# Minibinder substitutions against an FCB group response regulatory domain-containing protein

Target sequence: MEKLFIILVEDQPEVLRAIASDLREFEDDFVIEECQSADEAWDVMKRAEERGGYVVLIVSDHVMPNQTGVEFLTRVHRDGRFRHTRKILLTGLATHQDTIRAINQAAIDQYIEKPWKRDDLVAKARRLITEYILENGFDYQSYQGVLDSAVLLQRMRNNP

Starting minibinder: MVKYTKEELKALLIEINQQFLEARKKYGAGSPEFKKEYDRLFGEEIKAIGDNPEVFNEVIDDMN

Folding the sequences together gives this model.
């Protein structure tokens, strides 16, 4: 039985706990790993992959010791083991021009401005998880309680 | 557009990250002062990366 992973990366424990709390609805179907650094996250991701697991989603803060979230997520993007992993960056970003360039460099799927709203984080995570499940051939019916129905319907219309 | 060598871009990115951490420590993550510094530093970071995409790839290769 494959295990599907959600990786949370945030060096501040209170913020990490808040992210994990917001995403708790996914914990019955996904292994949620809370990591306090990019290095810890990298080690967890490699171990998950080595044991036949799949890293579905990373939610990473930007400001962290040693490397930023953009640097970390770009590193993930360039690794073939994680080429399909969906990526959310939590950021204080204010400009659209800079956001477009960051999207291209790190292949970041979503930005969420801090402070975030729980419902916005959950909705974006659900959509990206659903896209991963459908695009990578997992049995979506096994995850029906947590998937985004709008994405499912859109996919069914486009692939009759 | 400012072009950097790999060593120059790496040094810049390290300096920017240290400034992020110092601003967070000084002002607090939820403060308007931190948000102002964050926006400035993030803008500098993303512009440097965007202006130097092949060099940035070399910096990332060193991390792997």
């Amino acid at each position: 039985m494959e295990k599907l992973f959600i990786i949370l990366v945030e060096d501040q424990p209170e913020v990490l706990r808040a992210i994990a709390s917001d995403l708790r609805e996914f914990e019955d179907d996904f292994v949620i790993e809370e990591c306090q650094s990019a290095d810890e996250a990298w080690d967890v991701m490699k171990r998950a992959e080595e044991r036949g697991g799949y890293v579905v989603l990373i939610v990473s803060d930007h400001v962290m010791p040693n490397q930023t979230g953009v640097e970390f997520l770009t590193r993930v993007h360039r690794d073939g083991r994680f080429r399909h992993t969906r990526k959310i960056l939590l950021t204080g970003l204010a400009t659209h021009q800079d956001t477009i360039r960051a999207i291209n460099q790190a292949a970041i799927d979503q930005y969420i401005e801090k402070p975030w709203k729980r419902d916005d984080l959950v909705a974006k995570a659900r959509r990206l998880i659903t896209e991963y499940i459908l695009e990578n051939g997992f049995d979506y019916q096994s995850y029906q309680g947590v998937l985004d129905s709008a994405v499912l319907l859109q996919r069914m219309r486009n692939n009759p | 557009m400012v072009k950097y060598t790999k060593e120059e871009l790496k040094a810049l990115l390290i300096e920017i990250n240290q400034q992020f951490l110092e601003a967070r420590k000084k002002y607090g993550a939820g403060s308007p002062e931190f948000k102002k510094e964050y926006d400035r530093l993030f803008g500098e970071e993303i512009k440097a990366i965007g202006d130097n995409p092949e060099v940035f790839n070399e910096v990332i290769d060193d991390m792997n």

All structures and binding changes described here were computed, and none was observed experimentally.

## Contacts around target H62, P65 and R78

Trial 1 combined L21->I, D39->S and E45->F and was predicted to weaken binding greatly. Binder L21 had rested on target V63, M64 and P65, D39 had grazed G92 and L93, and E45 had hydrogen-bonded to H62 and T68. The variant could not be placed reliably, so its new contacts were unknown.

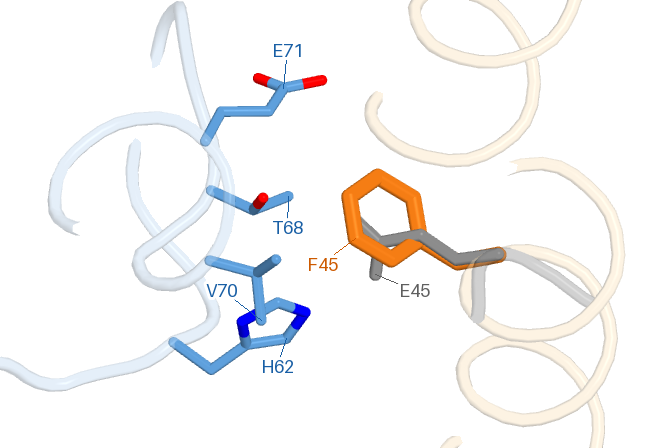
E45->F is overlaid on the earlier pose near target H62, T68 and E71, with the old side chain gray, the new one orange and target residues blue. Each close-up shows one of several predicted models, with close polar atoms joined by dashes; the text goes by what most predictions agree on, which may be fewer bonds.

In trial 2, L13->H with I60->W was expected to reduce affinity sharply. Binder L13 only brushed target E71, whereas I60, on helix 3, lay against E71, T74, R75 and R78. No dependable complex emerged, perhaps because tryptophan was too bulky there.

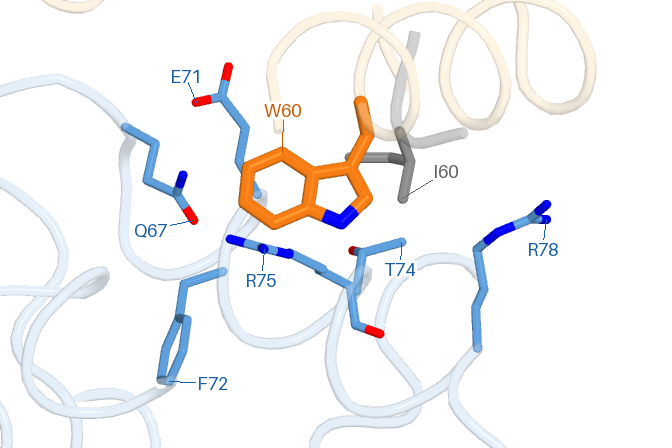
I60->W is overlaid on the earlier pose near target E71, T74, R75 and R78.

Trial 3, with L13->E, G50->I and N57->R, was predicted to bind far worse. Binder N57 had hydrogen-bonded to target R78, which an arginine might repel, and G50 had skirted R101. The binding geometry was left unresolved.

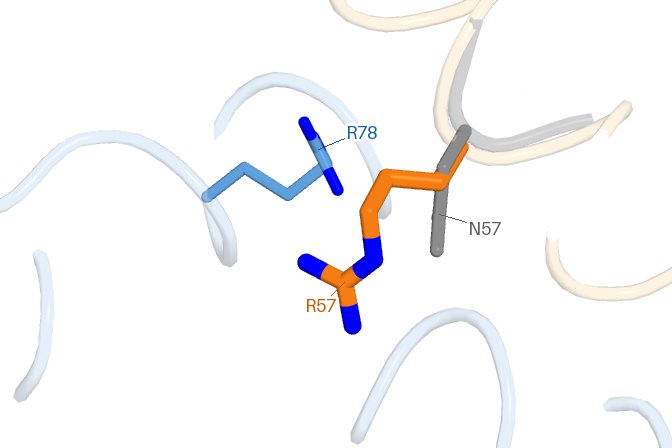
N57->R is overlaid on the earlier pose beside target R78.

L21->P and F56->L, in trial 4, were predicted to diminish binding severely, with no credible pose. Proline may have distorted binder helix 1, and leucine offered less surface than the F56 ring that lay against target E71 and T74.

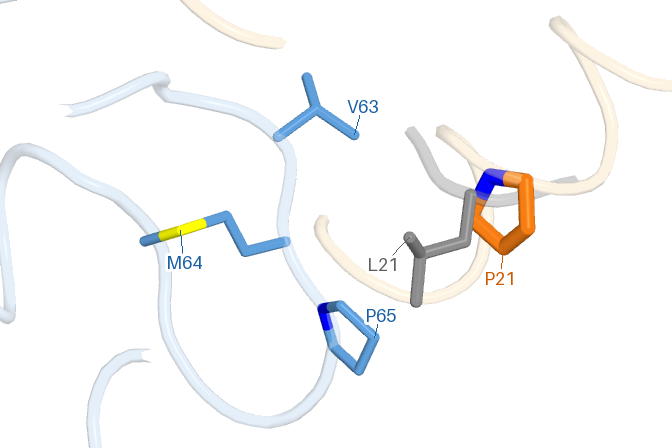
L21->P is overlaid on the earlier pose near target V63, M64 and P65.

## Helix 2 and the target's D11 and G92 loops

Trial 5 paired G43->I with I49->Y and was expected to reduce affinity substantially. Binder G43 had no lasting target contact, while I49 leaned on target Q105. Both substitutions added bulk to helix 2, but without a trustworthy complex, crowding was only a possibility.

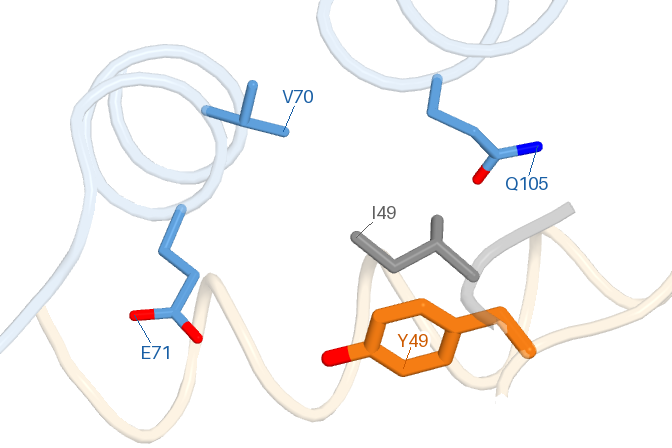
I49->Y is overlaid on the earlier pose near target V70, E71 and Q105.

Trial 6 introduced R24->Q, G43->V and F56->N, which together were predicted to weaken binding greatly. Binder R24 had formed a salt bridge with target D11 and hydrogen bonds with Q12 and the V63 backbone. Neutral glutamine could not supply that bridge, although the uncertain pose left each substitution's share unknown.

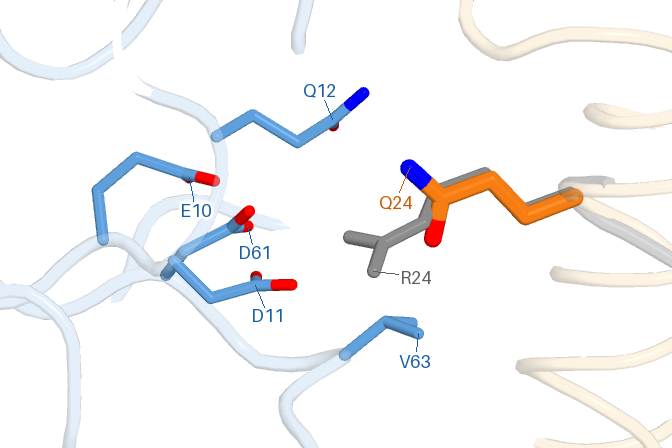
R24->Q is overlaid on the earlier pose near target D11, Q12 and V63.

With L21->A, A29->L and Y38->L, trial 7 was predicted to bind much worse and had no convincing placement. Binder Y38 had touched target H62, V63 and T91 to L93, hydrogen-bonding to T91 and the G92 backbone. Losing its ring while shortening L21 plausibly stripped away much nonpolar contact. Binder A29 had no regular partner.

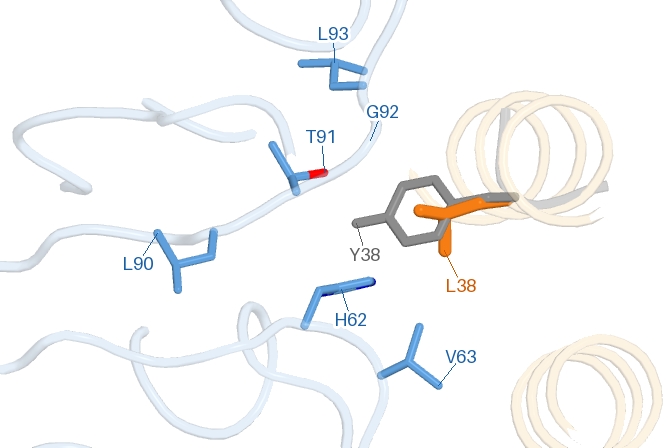
Y38->L is overlaid on the earlier pose near target H62, V63 and T91 to L93.

## The target's H62 to R78 stretch

Trial 8 joined F56->N and N57->Q and was predicted to diminish binding steeply. A small amide replaced the binder ring beside target E71 and T74, and a longer side chain replaced the asparagine bonded to R78. Neither acquired contacts that could be modelled reliably.

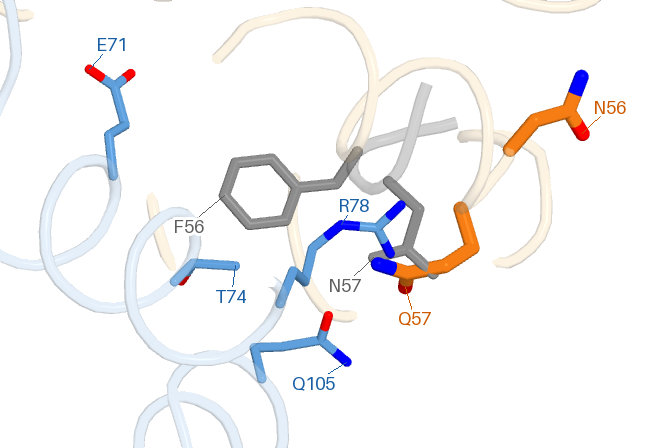
F56->N and N57->Q are overlaid on the earlier pose near target E71, T74 and R78.

In trial 9, E45->D and D61->G were expected to reduce affinity greatly, and the pose was indeterminate. Aspartate kept a negative charge at a binder position close to target E71, with less reach toward H62 and T68. Glycine removed the salt bridge from binder D61 to target R78 and may have loosened helix 3.

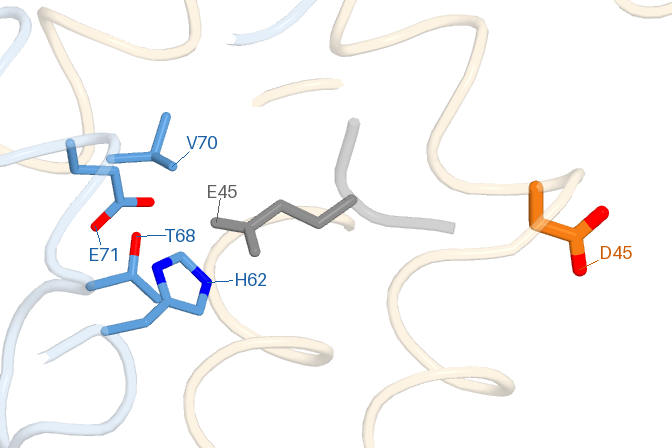
E45->D is overlaid on the earlier pose near target H62, T68 and E71.

Trial 10, carrying L13->H and L21->D, was predicted to bind far worse. No reliable complex resulted, but a carboxylate seemed poorly suited to the nonpolar patch of target V63, M64 and P65. The starting design remained the running best.

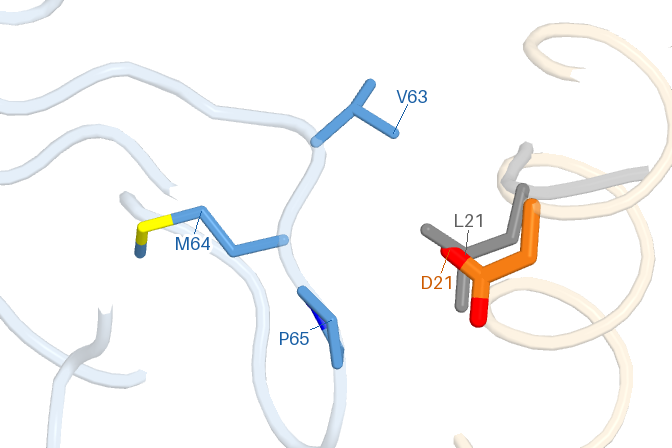
L21->D is overlaid on the earlier pose near target V63, M64 and P65.

Trial 11 combined E45->M with N57->A and was predicted to strengthen binding. Binder M45 gave up glutamate's hydrogen bonds and settled against target H62 and V70, probably relieving repulsion from E71 while adding nonpolar contact. Binder A57 only grazed target R78, so the former hydrogen bond appeared dispensable in this pairing.

Elsewhere, binder M63 gained contact with target R75, while binder F20, K35 and F42 lost contacts with target T68, G92 and L93, respectively. Both substitutions entered the running best.

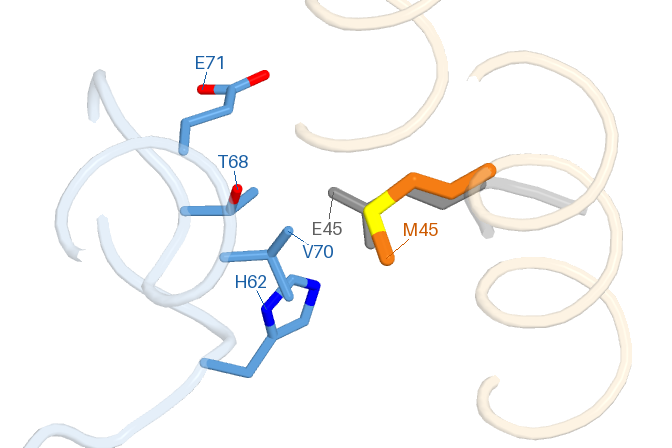
E45->M is shown with target H62, T68, V70 and E71.

## Helix 2 and the binder's loops

F42->L and I49->V, in trial 12, were predicted to weaken binding greatly. In this comparison, binder F42 had lain against target H62, H96 and I100, and I49 against I103. The variant adopted a different pose, in which L42 had no persistent contact and V49 merely brushed target R157. The smaller side chains may have been insufficient to hold helix 2 in place.

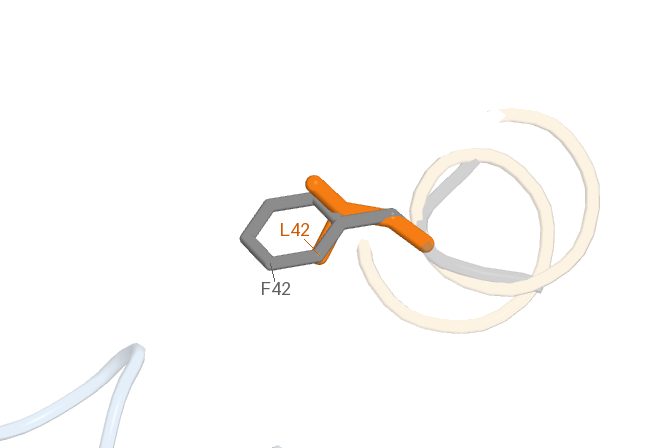
F42->L is shown with the old binder overlaid on the new pose and no target residue close enough to draw.

Trial 13 made L13->R, Y38->Q and F56->S and was expected to reduce affinity drastically. Small or flexible polar groups replaced two binder rings, one facing the target's G92 loop and the other its E71 and T74. That loss of nonpolar surface could explain why no dependable pose was found.

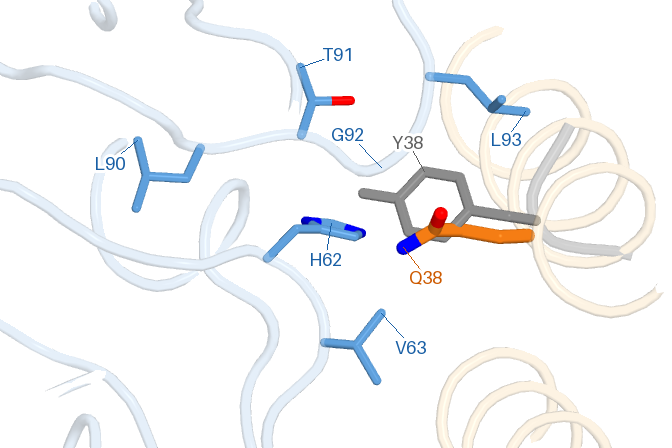
Y38->Q is overlaid on the earlier pose near target H62, V63 and T91 to L93.

In trial 14, K3->L and A29->S were predicted to boost binding. Both lay in binder loops. Position 3 had no consistent target contact before or after, and S29 gained only a glancing one with target Q12, so the contacts did not explain the gain. This variant became the running best.

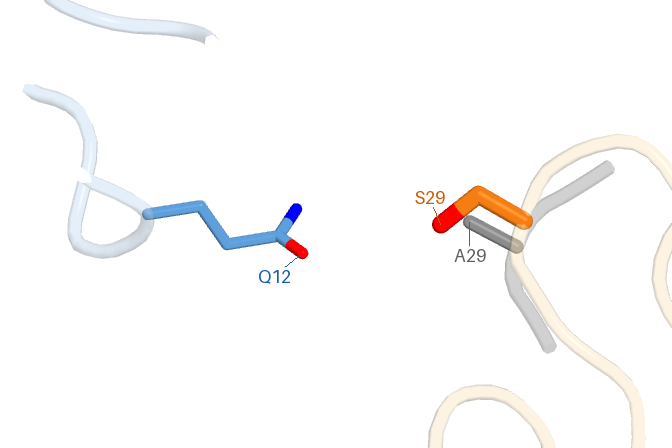
A29->S is shown beside target Q12.

Trial 15, with K35->Y and D39->M, was predicted to bind much worse. Binder Y35 reached target L93, where lysine had made no lasting contact, and M39 kept aspartate's contact with L93 while adding H96. However, binder L21 lost target V63, and the binder's P53 backbone lost a hydrogen bond to target Q105. The added bulk may have shifted the binder.

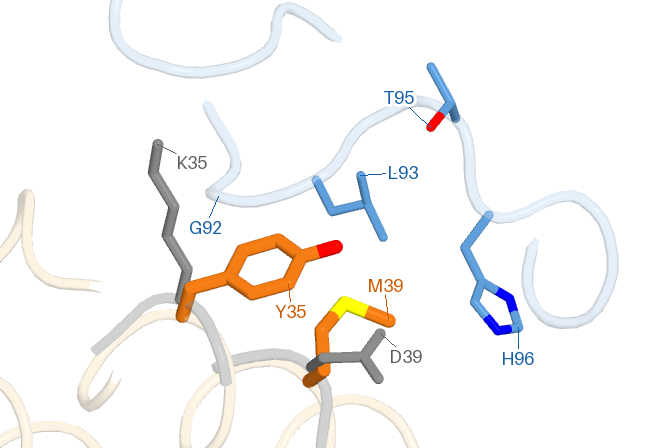
K35->Y and D39->M are shown with target G92, L93, T95 and H96.

## Nonpolar surfaces around target V63 and T74

Trial 16 paired F20->I with I60->N and was predicted to diminish binding severely. Binder F20 had covered target H62 and V63, and I60 had nestled among E71, T74, R75 and R78. The complex could not be modelled with confidence, possibly because both patches lost nonpolar cover.

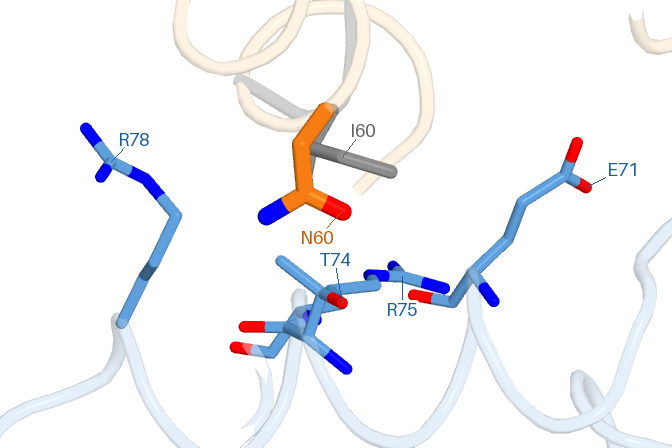
I60->N is overlaid on the earlier pose near target E71, T74, R75 and R78.

Trial 17 combined L13->M, Y38->F and D39->A and was expected to enhance affinity. Binder F38 lacked tyrosine's hydrogen bonds but kept its contacts with target V63 and T91 to L93 and also touched H62, suggesting that the ring mattered more than the hydroxyl. Binder A39 only skimmed target L93 and D98, and M13, like leucine, just brushed E71.

Binder F42 gained contacts with target A94, D98 and A102, although the P53 backbone bond to target Q105 disappeared. Removing the D39 charge near target D98 may have helped helix 2 settle, but no substitution was tested alone. All three were carried forward.

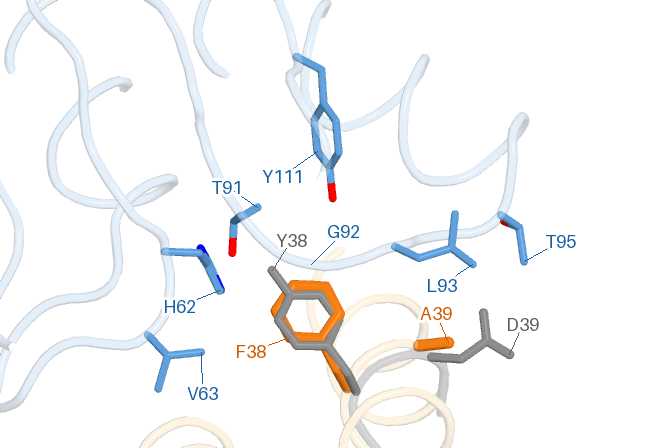
Y38->F and D39->A are shown with target H62, V63 and T91 to L93.

## The interface as a whole

The trial 17 design was the best overall. It carried K3->L, L13->M, A29->S, Y38->F, D39->A, E45->M and N57->A, had a confidently modelled interface and was predicted to bind far better than the starting design.

Final minibinder: MVLYTKEELKALMIEINQQFLEARKKYGSGSPEFKKEFARLFGEMIKAIGDNPEVFAEVIDDMN

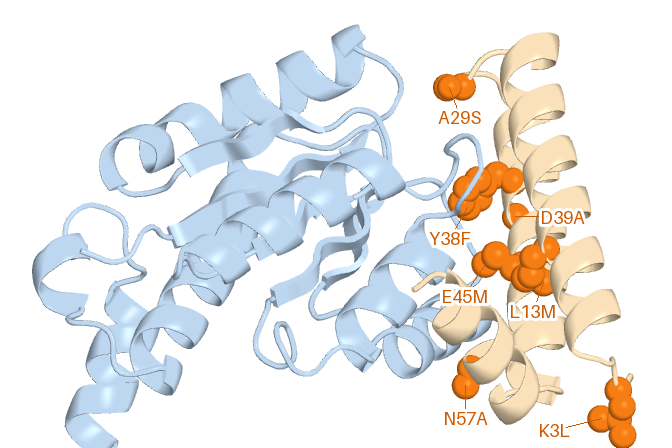
The final complex is shown with the target pale blue, the binder pale orange and side chains that differ from the start as orange spheres.

The predictions favored a largely nonpolar binder face centered on target H62 and V63. Binder F20 and L21 covered the H62 to P65 loop, an aromatic ring at 38 bridged it to the G92 loop, and F42 reached H62, V70, A94, D98, A102 and Y111. Beside target V70 and E71, flexible, uncharged methionine was favored at binder position 45. Binder I46 and I49 met target R101, A102 and Q105, while F56 and I60 rested along the helix spanning E71 to R78.

Polar anchors completed the interface, with binder R24 and D61 forming salt bridges to target D11 and R78, and binder N17 and N64 hydrogen-bonding to the target's M64 backbone and R75. Alanine sufficed at binder positions 39 and 57.

Because substitutions always came in groups, the cautions apply to combinations. The predictions disfavored variants that shrank the rings at binder positions 20, 38, 42 or 56, replaced L21 or I60, removed either salt bridge, or added bulk at 35 and 39 beside target L93.